# Antibody mutations at the surface of the mouse C8orf82 homolog

The antibody Fv covered a patch of the mouse UPF0598 protein C8orf82 homolog built mostly from loops, with contributions from strands and a helical stretch. This surface mixed arginines and acidic side chains with aromatic rings and accessible backbone. Nothing was measured: all structures and binding outcomes were computed.

Target sequence: MWPPSGAVRNLALVLARSQRARTCSGVERVSYTQGQSPEPRTREYFYYVDHQGQLFLDDSKMKNFITCFKDLQFLVTFFSRLRPNHSGRYEASFPFLSLCGRERNFLRCEDRPVVFTHLLASDSESPRLSYCGGGEALAIPFEPARLLPLAANGRLYHPAPERAGGVGLVRSALAFELSACFEYGPSSPTVPSHVHWQGRRIALTMDLAPLLPAAPPP

Starting Fv: VH: QVQLVQPGAEVKKPGTSVKLSCKASGYTFTSYFMHWVRQAPGQGLEWIGEINPSGGWKNYNQKFKGRATLTVDKSTSTAYMELSSLRSEDTAVYYCAKEPGWSSSYRSFGMDVWGQGTLLTVSS VL: DIVMTQSPDSLAMSLGERVTLNCKASQSVGTFVSWYQQKPGQSPKLLIYWASRLESGVPDRFSGSGSATDFTLTISSVQAEDVADYHCQQYKDLPDTFGQGTKLEIK

The two are predicted to dock like this:
Amino acid sequence: MWPPSGAVRNLALVLARSQRARTCSGVERVSYTQGQSPEPRTREYFYYVDHQGQLFLDDSKMKNFITCFKDLQFLVTFFSRLRPNHSGRYEASFPFLSLCGRERNFLRCEDRPVVFTHLLASDSESPRLSYCGGGEALAIPFEPARLLPLAANGRLYHPAPERAGGVGLVRSALAFELSACFEYGPSSPTVPSHVHWQGRRIALTMDLAPLLPAAPPP
Amino acid sequence: QVQLVQPGAEVKKPGTSVKLSCKASGYTFTSYFMHWVRQAPGQGLEWIGEINPSGGWKNYNQKFKGRATLTVDKSTSTAYMELSSLRSEDTAVYYCAKEPGWSSSYRSFGMDVWGQGTLLTVSS
Amino acid sequence: DIVMTQSPDSLAMSLGERVTLNCKASQSVGTFVSWYQQKPGQSPKLLIYWASRLESGVPDRFSGSGSATDFTLTISSVQAEDVADYHCQQYKDLPDTFGQGTKLEIK
């Protein structure tokens, strides 16, 4: 007798998740040198963004709040120029690229390159989500209907700029605060159906699910 | 303290070569680009090239292609710029300059530390 | 190569006056511009990067602005120690190129 929730993970999903987890946790051999110039007039640098939205040099031995980049001007420049990596170089290991003058800045991510860290309230009624330490300069309109809680990993997602993959991660502290606004249906006790926001009951669209690797294959 | 130390002067005849040195101290030499810039008497600054000391990657101003060679010695933290087929027009002060790379919490650009310069005089 | 053109070539100012130095790029360089101060007999010193970001240790009377092709360096209240040549530089594309410089003097 299967539970009414139907949370049975088929073997293909378990194997795909195991394969992805094994690939992510395995030793990844990517050969590069920070500041390399394989082509004239170009420099290449390699970066990593964690699930907290903190940016590091990819080869930094310590990755924590003390060692992350914090300079607002740099973070705004970096993330505002982010795009999918179609350079022909390092595409498998570094899915994103930030072009900052003569620099090709490759980015790989623990989850998503956009990580929302704060909900910015203003004197207006138009709240915004800021990401990756950029404050108002890296912020987009909050869209509560498009919040996507993903049961497979327990994380929360929100629309992000298309140039940065279209979907961003809501960091865990902010996701915990927002989860208080969720409503669950009697037949879906682990996946919310609605969000209550500013006195409105809003149905969740789930339209971001196809954009996430942990979602069922399309 | 971060320092770039250069010899004060060199005198060479036209048609010969010179190899100018730049000794770095007070920072991790291999973590930062080294630039070479010259300034002819009474004139502005002219970029010669850059080198990544870690991997030896180089970029040159096309004006100096074939005449300028940038190298480093990691063991002595020393950068070198060699200029061949010298002409009187090569008379200038030659600077080495370090790029600010990675800081613990921010990144600035430009050339933040300069050597004092070597005056190269090319005369018959 | 991107040509950086500075104006004026030289100027003389009274102490405490506001000074504006201009730099124009031959094509868009975005905000990838730095400014240097070179006092007589000395090597250049970085003042500004990213067109407007003040380098650590530089007095706040210095400021930079501009984007694309037109850039300015401003000294809000000039001091005697500000007598120097000032150079702009683009670092968007290689080769890096400098303006010809502006000489600032106190009259």

Numbering runs sequentially along each chain and follows no antibody scheme. The starting Fv served as the first working design.

## Heavy-chain Y106H with light-chain T31Q and K92E

Heavy-chain Y106 rested against target D71, light-chain T31 had no lasting contact, and light-chain K92 shared a backbone hydrogen bond with target R102. By the model's reckoning, the variant bound about as well as the working design, which was kept.

Light-chain Q31 hydrogen-bonded to target Q73 and light-chain E92 preserved the backbone bond, while heavy-chain H106 only grazed target F69. Nearby heavy-chain residues traded some hydrogen bonds for others, so gains and losses may have cancelled.

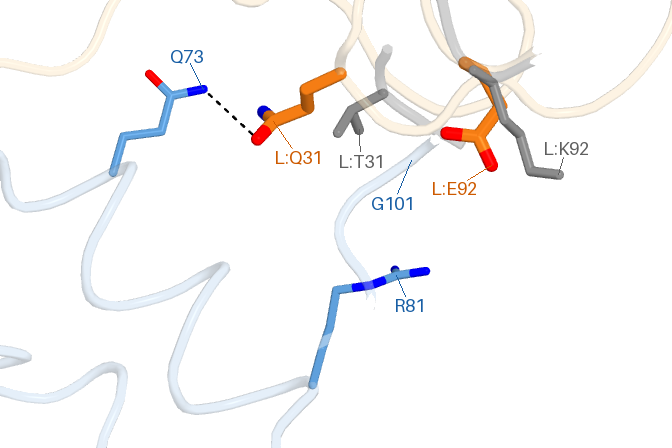
Light-chain K92E and T31Q are shown with old side chains in gray, new ones in orange, and target Q73, R81 and G101 in blue. Dashes in these pictures mark polar contacts in a single prediction; a bond that most other predictions lack is treated as absent in the text.

## Heavy-chain N59W with light-chain P95D

Heavy-chain N59 hydrogen-bonded to the backbone of target R41, a residue that light-chain P95 just brushed. Following these mutations, the Fv was predicted to bind far less tightly, and neither was kept.

No reliable pose emerged. Tryptophan may have been too bulky to replace the small amide, and losing proline may have loosened the light-chain loop.

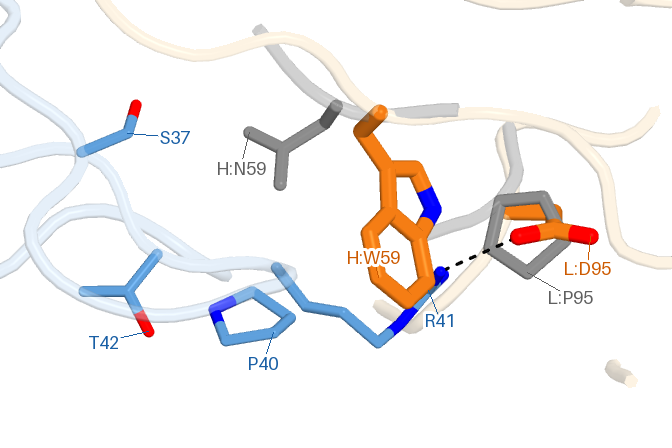
Heavy-chain N59W and light-chain P95D are shown with target S37, P40, R41 and T42.

## Heavy-chain E50Y and F109H with light-chain W50Y

Heavy-chain E50 formed salt bridges with target R43 and R102, heavy-chain F109 leaned on target E103, and light-chain W50 covered target Q73 and F74. With all three replaced, binding was expected to be far poorer, so the working design stood.

The variant could not be placed with confidence. Removing a carboxylate shared by two arginines was a plausible cause, though both ring changes could have contributed.

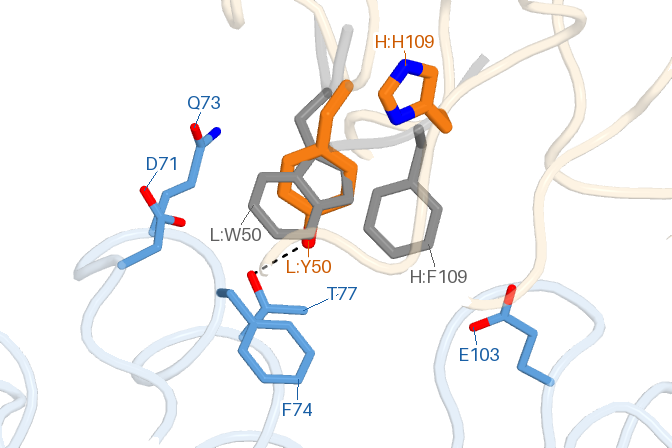
Light-chain W50Y and heavy-chain F109H are shown with target Q73, F74, T77 and E103.

## Heavy-chain F109Y with light-chain F32Y and R53K

Heavy-chain F109 lay against target E103, and light-chain F32 against target C100 and G101. Light-chain R53 paired with target D71 and touched Q73. The prediction placed this variant above the working design, which it replaced.

Both tyrosines preserved the ring packing. Heavy-chain Y109 added a hydrogen bond to target E103, and light-chain Y32 bonded to target R81 and the backbone of C100 and G101. Light-chain K53 retained the salt bridge. The hydroxyls probably helped by reaching polar groups beside the rings, although no mutation was tested alone.

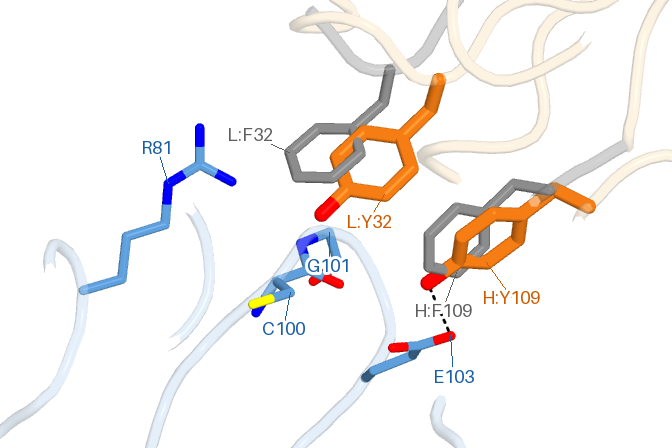
Light-chain F32Y and heavy-chain F109Y are shown with target R81, C100, G101 and E103.

## Heavy-chain W57M with light-chain K53R

Heavy-chain W57 lay across target T33, Q36 and S37, while light-chain K53 paired with target D71. Of the working design and this variant, the better predicted binder was by far the working design.

There was no trustworthy pose to inspect. Since the starting Fv had accommodated light-chain R53, suspicion fell on methionine, which lacks tryptophan's broad, rigid face.

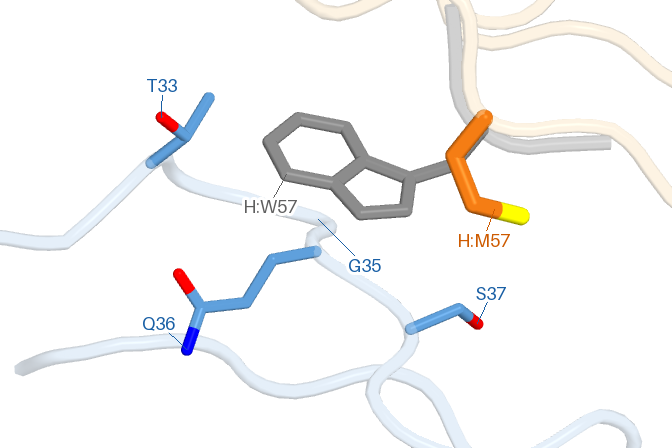
Heavy-chain W57M is shown with target T33, G35, Q36 and S37.

## Heavy-chain N59L and Y109F with light-chain K53R

Heavy-chain N59 and Y109 hydrogen-bonded to the target's R41 backbone and E103, respectively, and light-chain K53 paired with target D71. When it came to these mutations, modelled binding got much worse, and they were dropped.

The binding geometry was uncertain. Two mutations merely restored starting residues, which pointed toward leucine, whose side chain cannot hydrogen-bond. Undoing part of the earlier gain may have added to the loss.

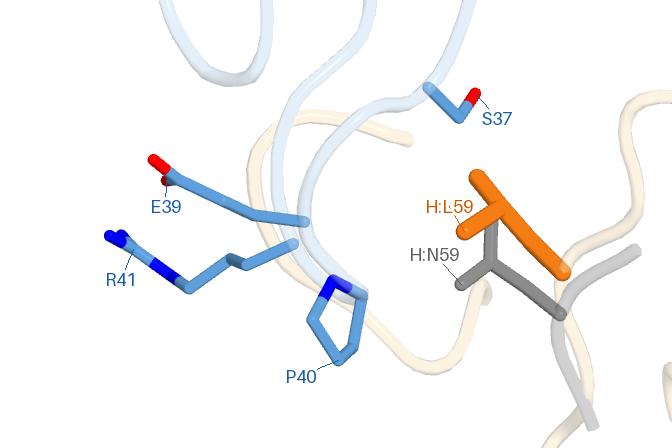
Heavy-chain N59L is shown with target S37, E39, P40 and R41.

## Heavy-chain R107Q

Heavy-chain R107 lay against target F74 and formed a salt bridge with target E103. The model judged the variant a far weaker binder than the working design, which stayed in place.

Although no dependable pose resulted, this loss belonged to a single mutation. Glutamine is shorter and neutral, and probably supplied neither arginine's packing nor its charge pairing.

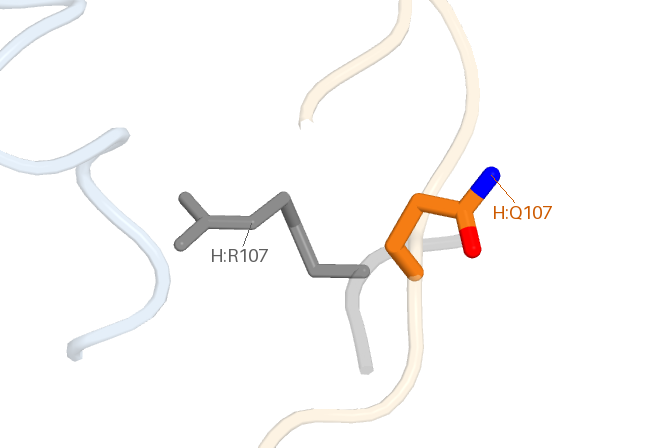
Heavy-chain R107Q is shown with the old binder laid onto the new pose and no target residue close enough to draw.

## Heavy-chain W57Y and Y109F with light-chain K53R

Heavy-chain W57 covered target T33, Q36 and S37, heavy-chain Y109 bonded to target E103, and light-chain K53 paired with target D71. After these mutations, the Fv was expected to bind much less tightly, and the variant was set aside.

The model settled on no convincing complex. Tyrosine's smaller ring may have covered too little of the target loop, though the two reversions clouded that reading.

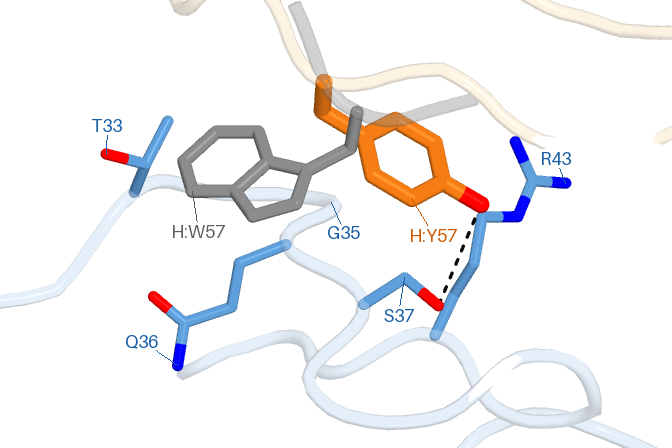
Heavy-chain W57Y is shown with target T33, Q36, S37 and R43.

## Heavy-chain E99Q and Y109F with light-chain K53R

Heavy-chain E99 formed a salt bridge with target R43, while heavy-chain Y109 and light-chain K53 held target E103 and D71, respectively. With these mutations made, predicted binding was far poorer, and none was carried forward.

The Fv's placement was unreliable. Glutamine keeps glutamate's shape without its charge, suggesting that target R43 needed an acidic partner, but the reversions again prevented a clean assignment.

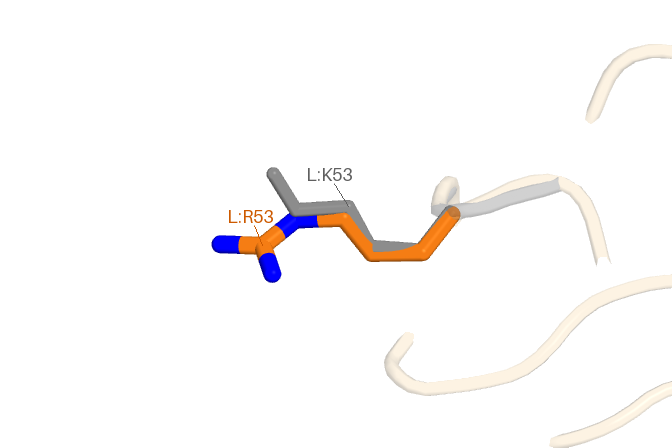
Light-chain K53R is shown with the old binder laid onto the new pose and no target residue near enough to draw.

## Heavy-chain F33W

Heavy-chain F33 sat against target G35 and R43. The calculation put the variant above the working design, and it took over that role.

Tryptophan kept the contact with target R43, reached S37 and hydrogen-bonded to the G35 backbone. Its larger ring and NH donor apparently outweighed two losses: the packing of heavy-chain W102 against target Y47, and the backbone bond between light-chain K92 and target R102.

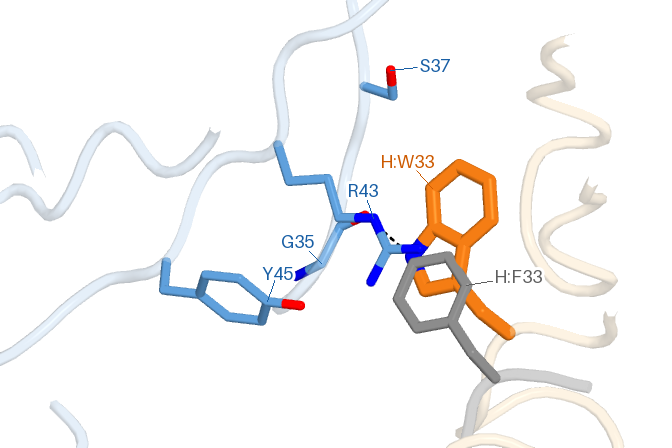
Heavy-chain F33W is shown with target G35, S37, R43 and Y45.

## Heavy-chain R107L with light-chain K92D

In this working design, heavy-chain R107 rested on target F74 and light-chain K92 on target G101. Of the two designs, the better predicted binder was probably the working design, which was retained.

Leucine packed against target F69 and F74, and heavy-chain W102 gained contacts. However, light-chain D92 only skimmed target G101 and R102, and light-chain L94 lost its backbone bond to target R41. Leucine's nonpolar surface may explain why a pose survived here but not with glutamine, although the backgrounds differed.

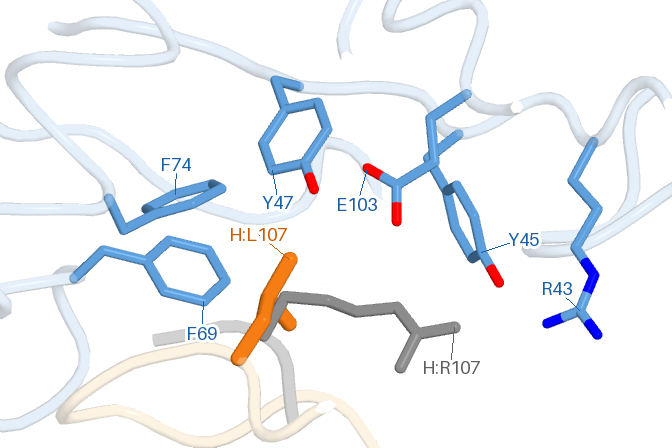
Heavy-chain R107L is shown with target Y47, F69, F74 and E103.

## Heavy-chain S105G with light-chain G30D

Heavy-chain S105 shared a backbone hydrogen bond with target K70, while light-chain G30 made no persistent contact. For this pair, computed binding got better, and the variant became the working design.

Light-chain D30 formed a salt bridge with target R81, and heavy-chain G105 kept the backbone bond. The new charge pair was the simplest explanation, though glycine's flexibility may also have helped.

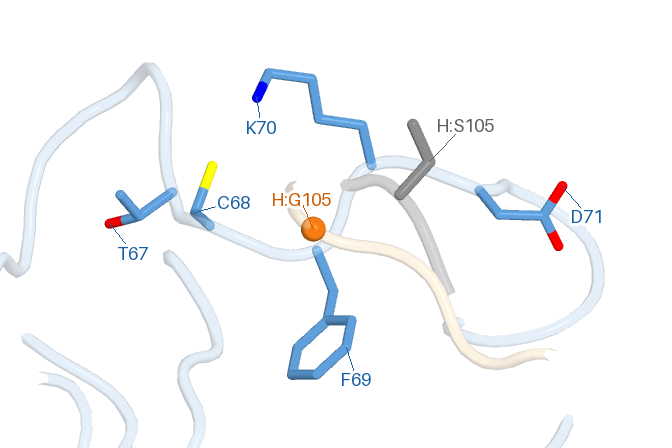
Heavy-chain S105G is shown with the target loop from T67 to D71.

## Heavy-chain W33S and W57T

Heavy-chain W33 engaged target G35, S37 and R43, and heavy-chain W57 covered target T33, Q36 and S37. By the model's estimate, the variant was a far weaker binder, and it was discarded.

No credible pose remained. Two small side chains probably could not replace the aromatic surface supporting this target loop.

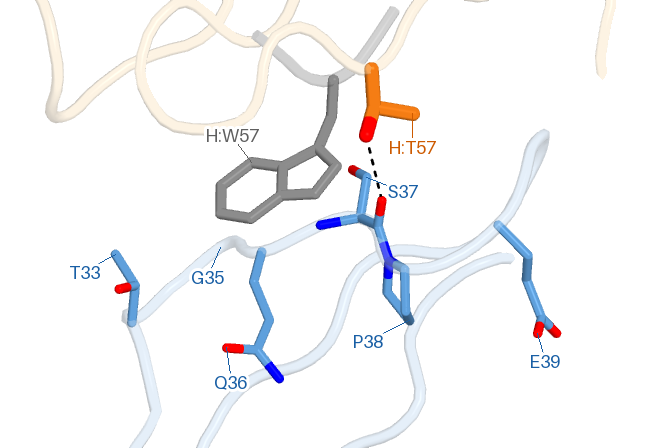
Heavy-chain W57T is shown with target T33 and G35 through E39.

## Heavy-chain W33Q and G105Y with light-chain K92Q

Heavy-chain W33 bonded to target G35 and touched S37 and R43, heavy-chain G105 bonded to target K70, and light-chain K92 met target G101. Following these mutations, the Fv was predicted to bind less tightly, leaving the working design unchanged.

Heavy-chain Q33 retained only the contact with target R43, although heavy-chain N52 picked up the bond to target G35. Heavy-chain Y105 made backbone bonds with target K70 and D71, while light-chain Q92 scarcely reached the target. Lost tryptophan packing was a likely cause, but it was not isolated.

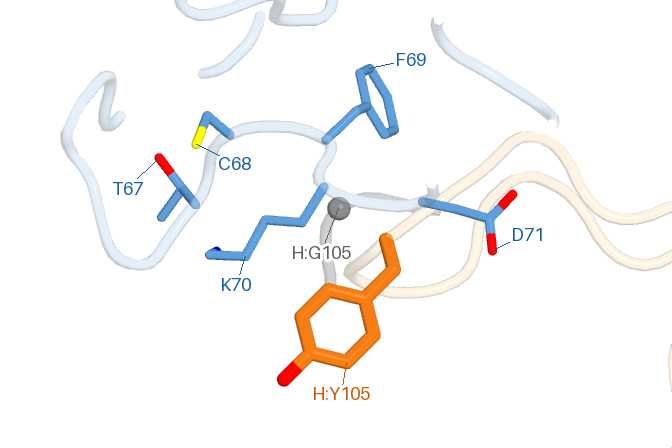
Heavy-chain G105Y is shown with the target loop from T67 to D71.

## Heavy-chain F33W, S105G and F109Y with light-chain G30D, F32Y and R53K

The best design carried these six mutations. It had a confidently modelled interface and was predicted to bind far better than the starting Fv.

Final Fv: VH: QVQLVQPGAEVKKPGTSVKLSCKASGYTFTSYWMHWVRQAPGQGLEWIGEINPSGGWKNYNQKFKGRATLTVDKSTSTAYMELSSLRSEDTAVYYCAKEPGWSSGYRSYGMDVWGQGTLLTVSS VL: DIVMTQSPDSLAMSLGERVTLNCKASQSVDTYVSWYQQKPGQSPKLLIYWASKLESGVPDRFSGSGSATDFTLTISSVQAEDVADYHCQQYKDLPDTFGQGTKLEIK

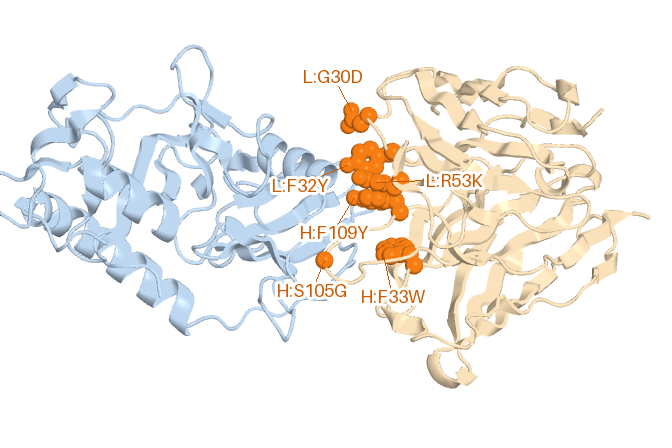
The whole final complex is shown with the target in pale blue, the binder in pale orange, and side chains that differ from the start as orange spheres.

On the heavy chain, the predictions favored tryptophans at 33 and 57 against the target's T33–S37 loop, glutamates at 50 and 99 facing its arginines, and asparagine at 59 for its R41 backbone. They also favored heavy-chain R107 and Y109 around target F74 and E103. Heavy-chain W102 packed broadly but was never varied, and heavy-chain position 105 kept its backbone bond with every residue tried.

On the light chain, they favored aspartate at 30 opposite target R81, tyrosine at 32 by target G101, tryptophan at 50 against the helix, and a positive charge at 53 for target D71.

Only heavy-chain 33 and 107 were tested singly, so the other preferences remained inferences. Overall, the predictions favored rings that both packed and hydrogen-bonded, and argued against shrinking the tryptophans, neutralizing salt-bridge partners or putting a hydrophobic side chain at heavy-chain 59.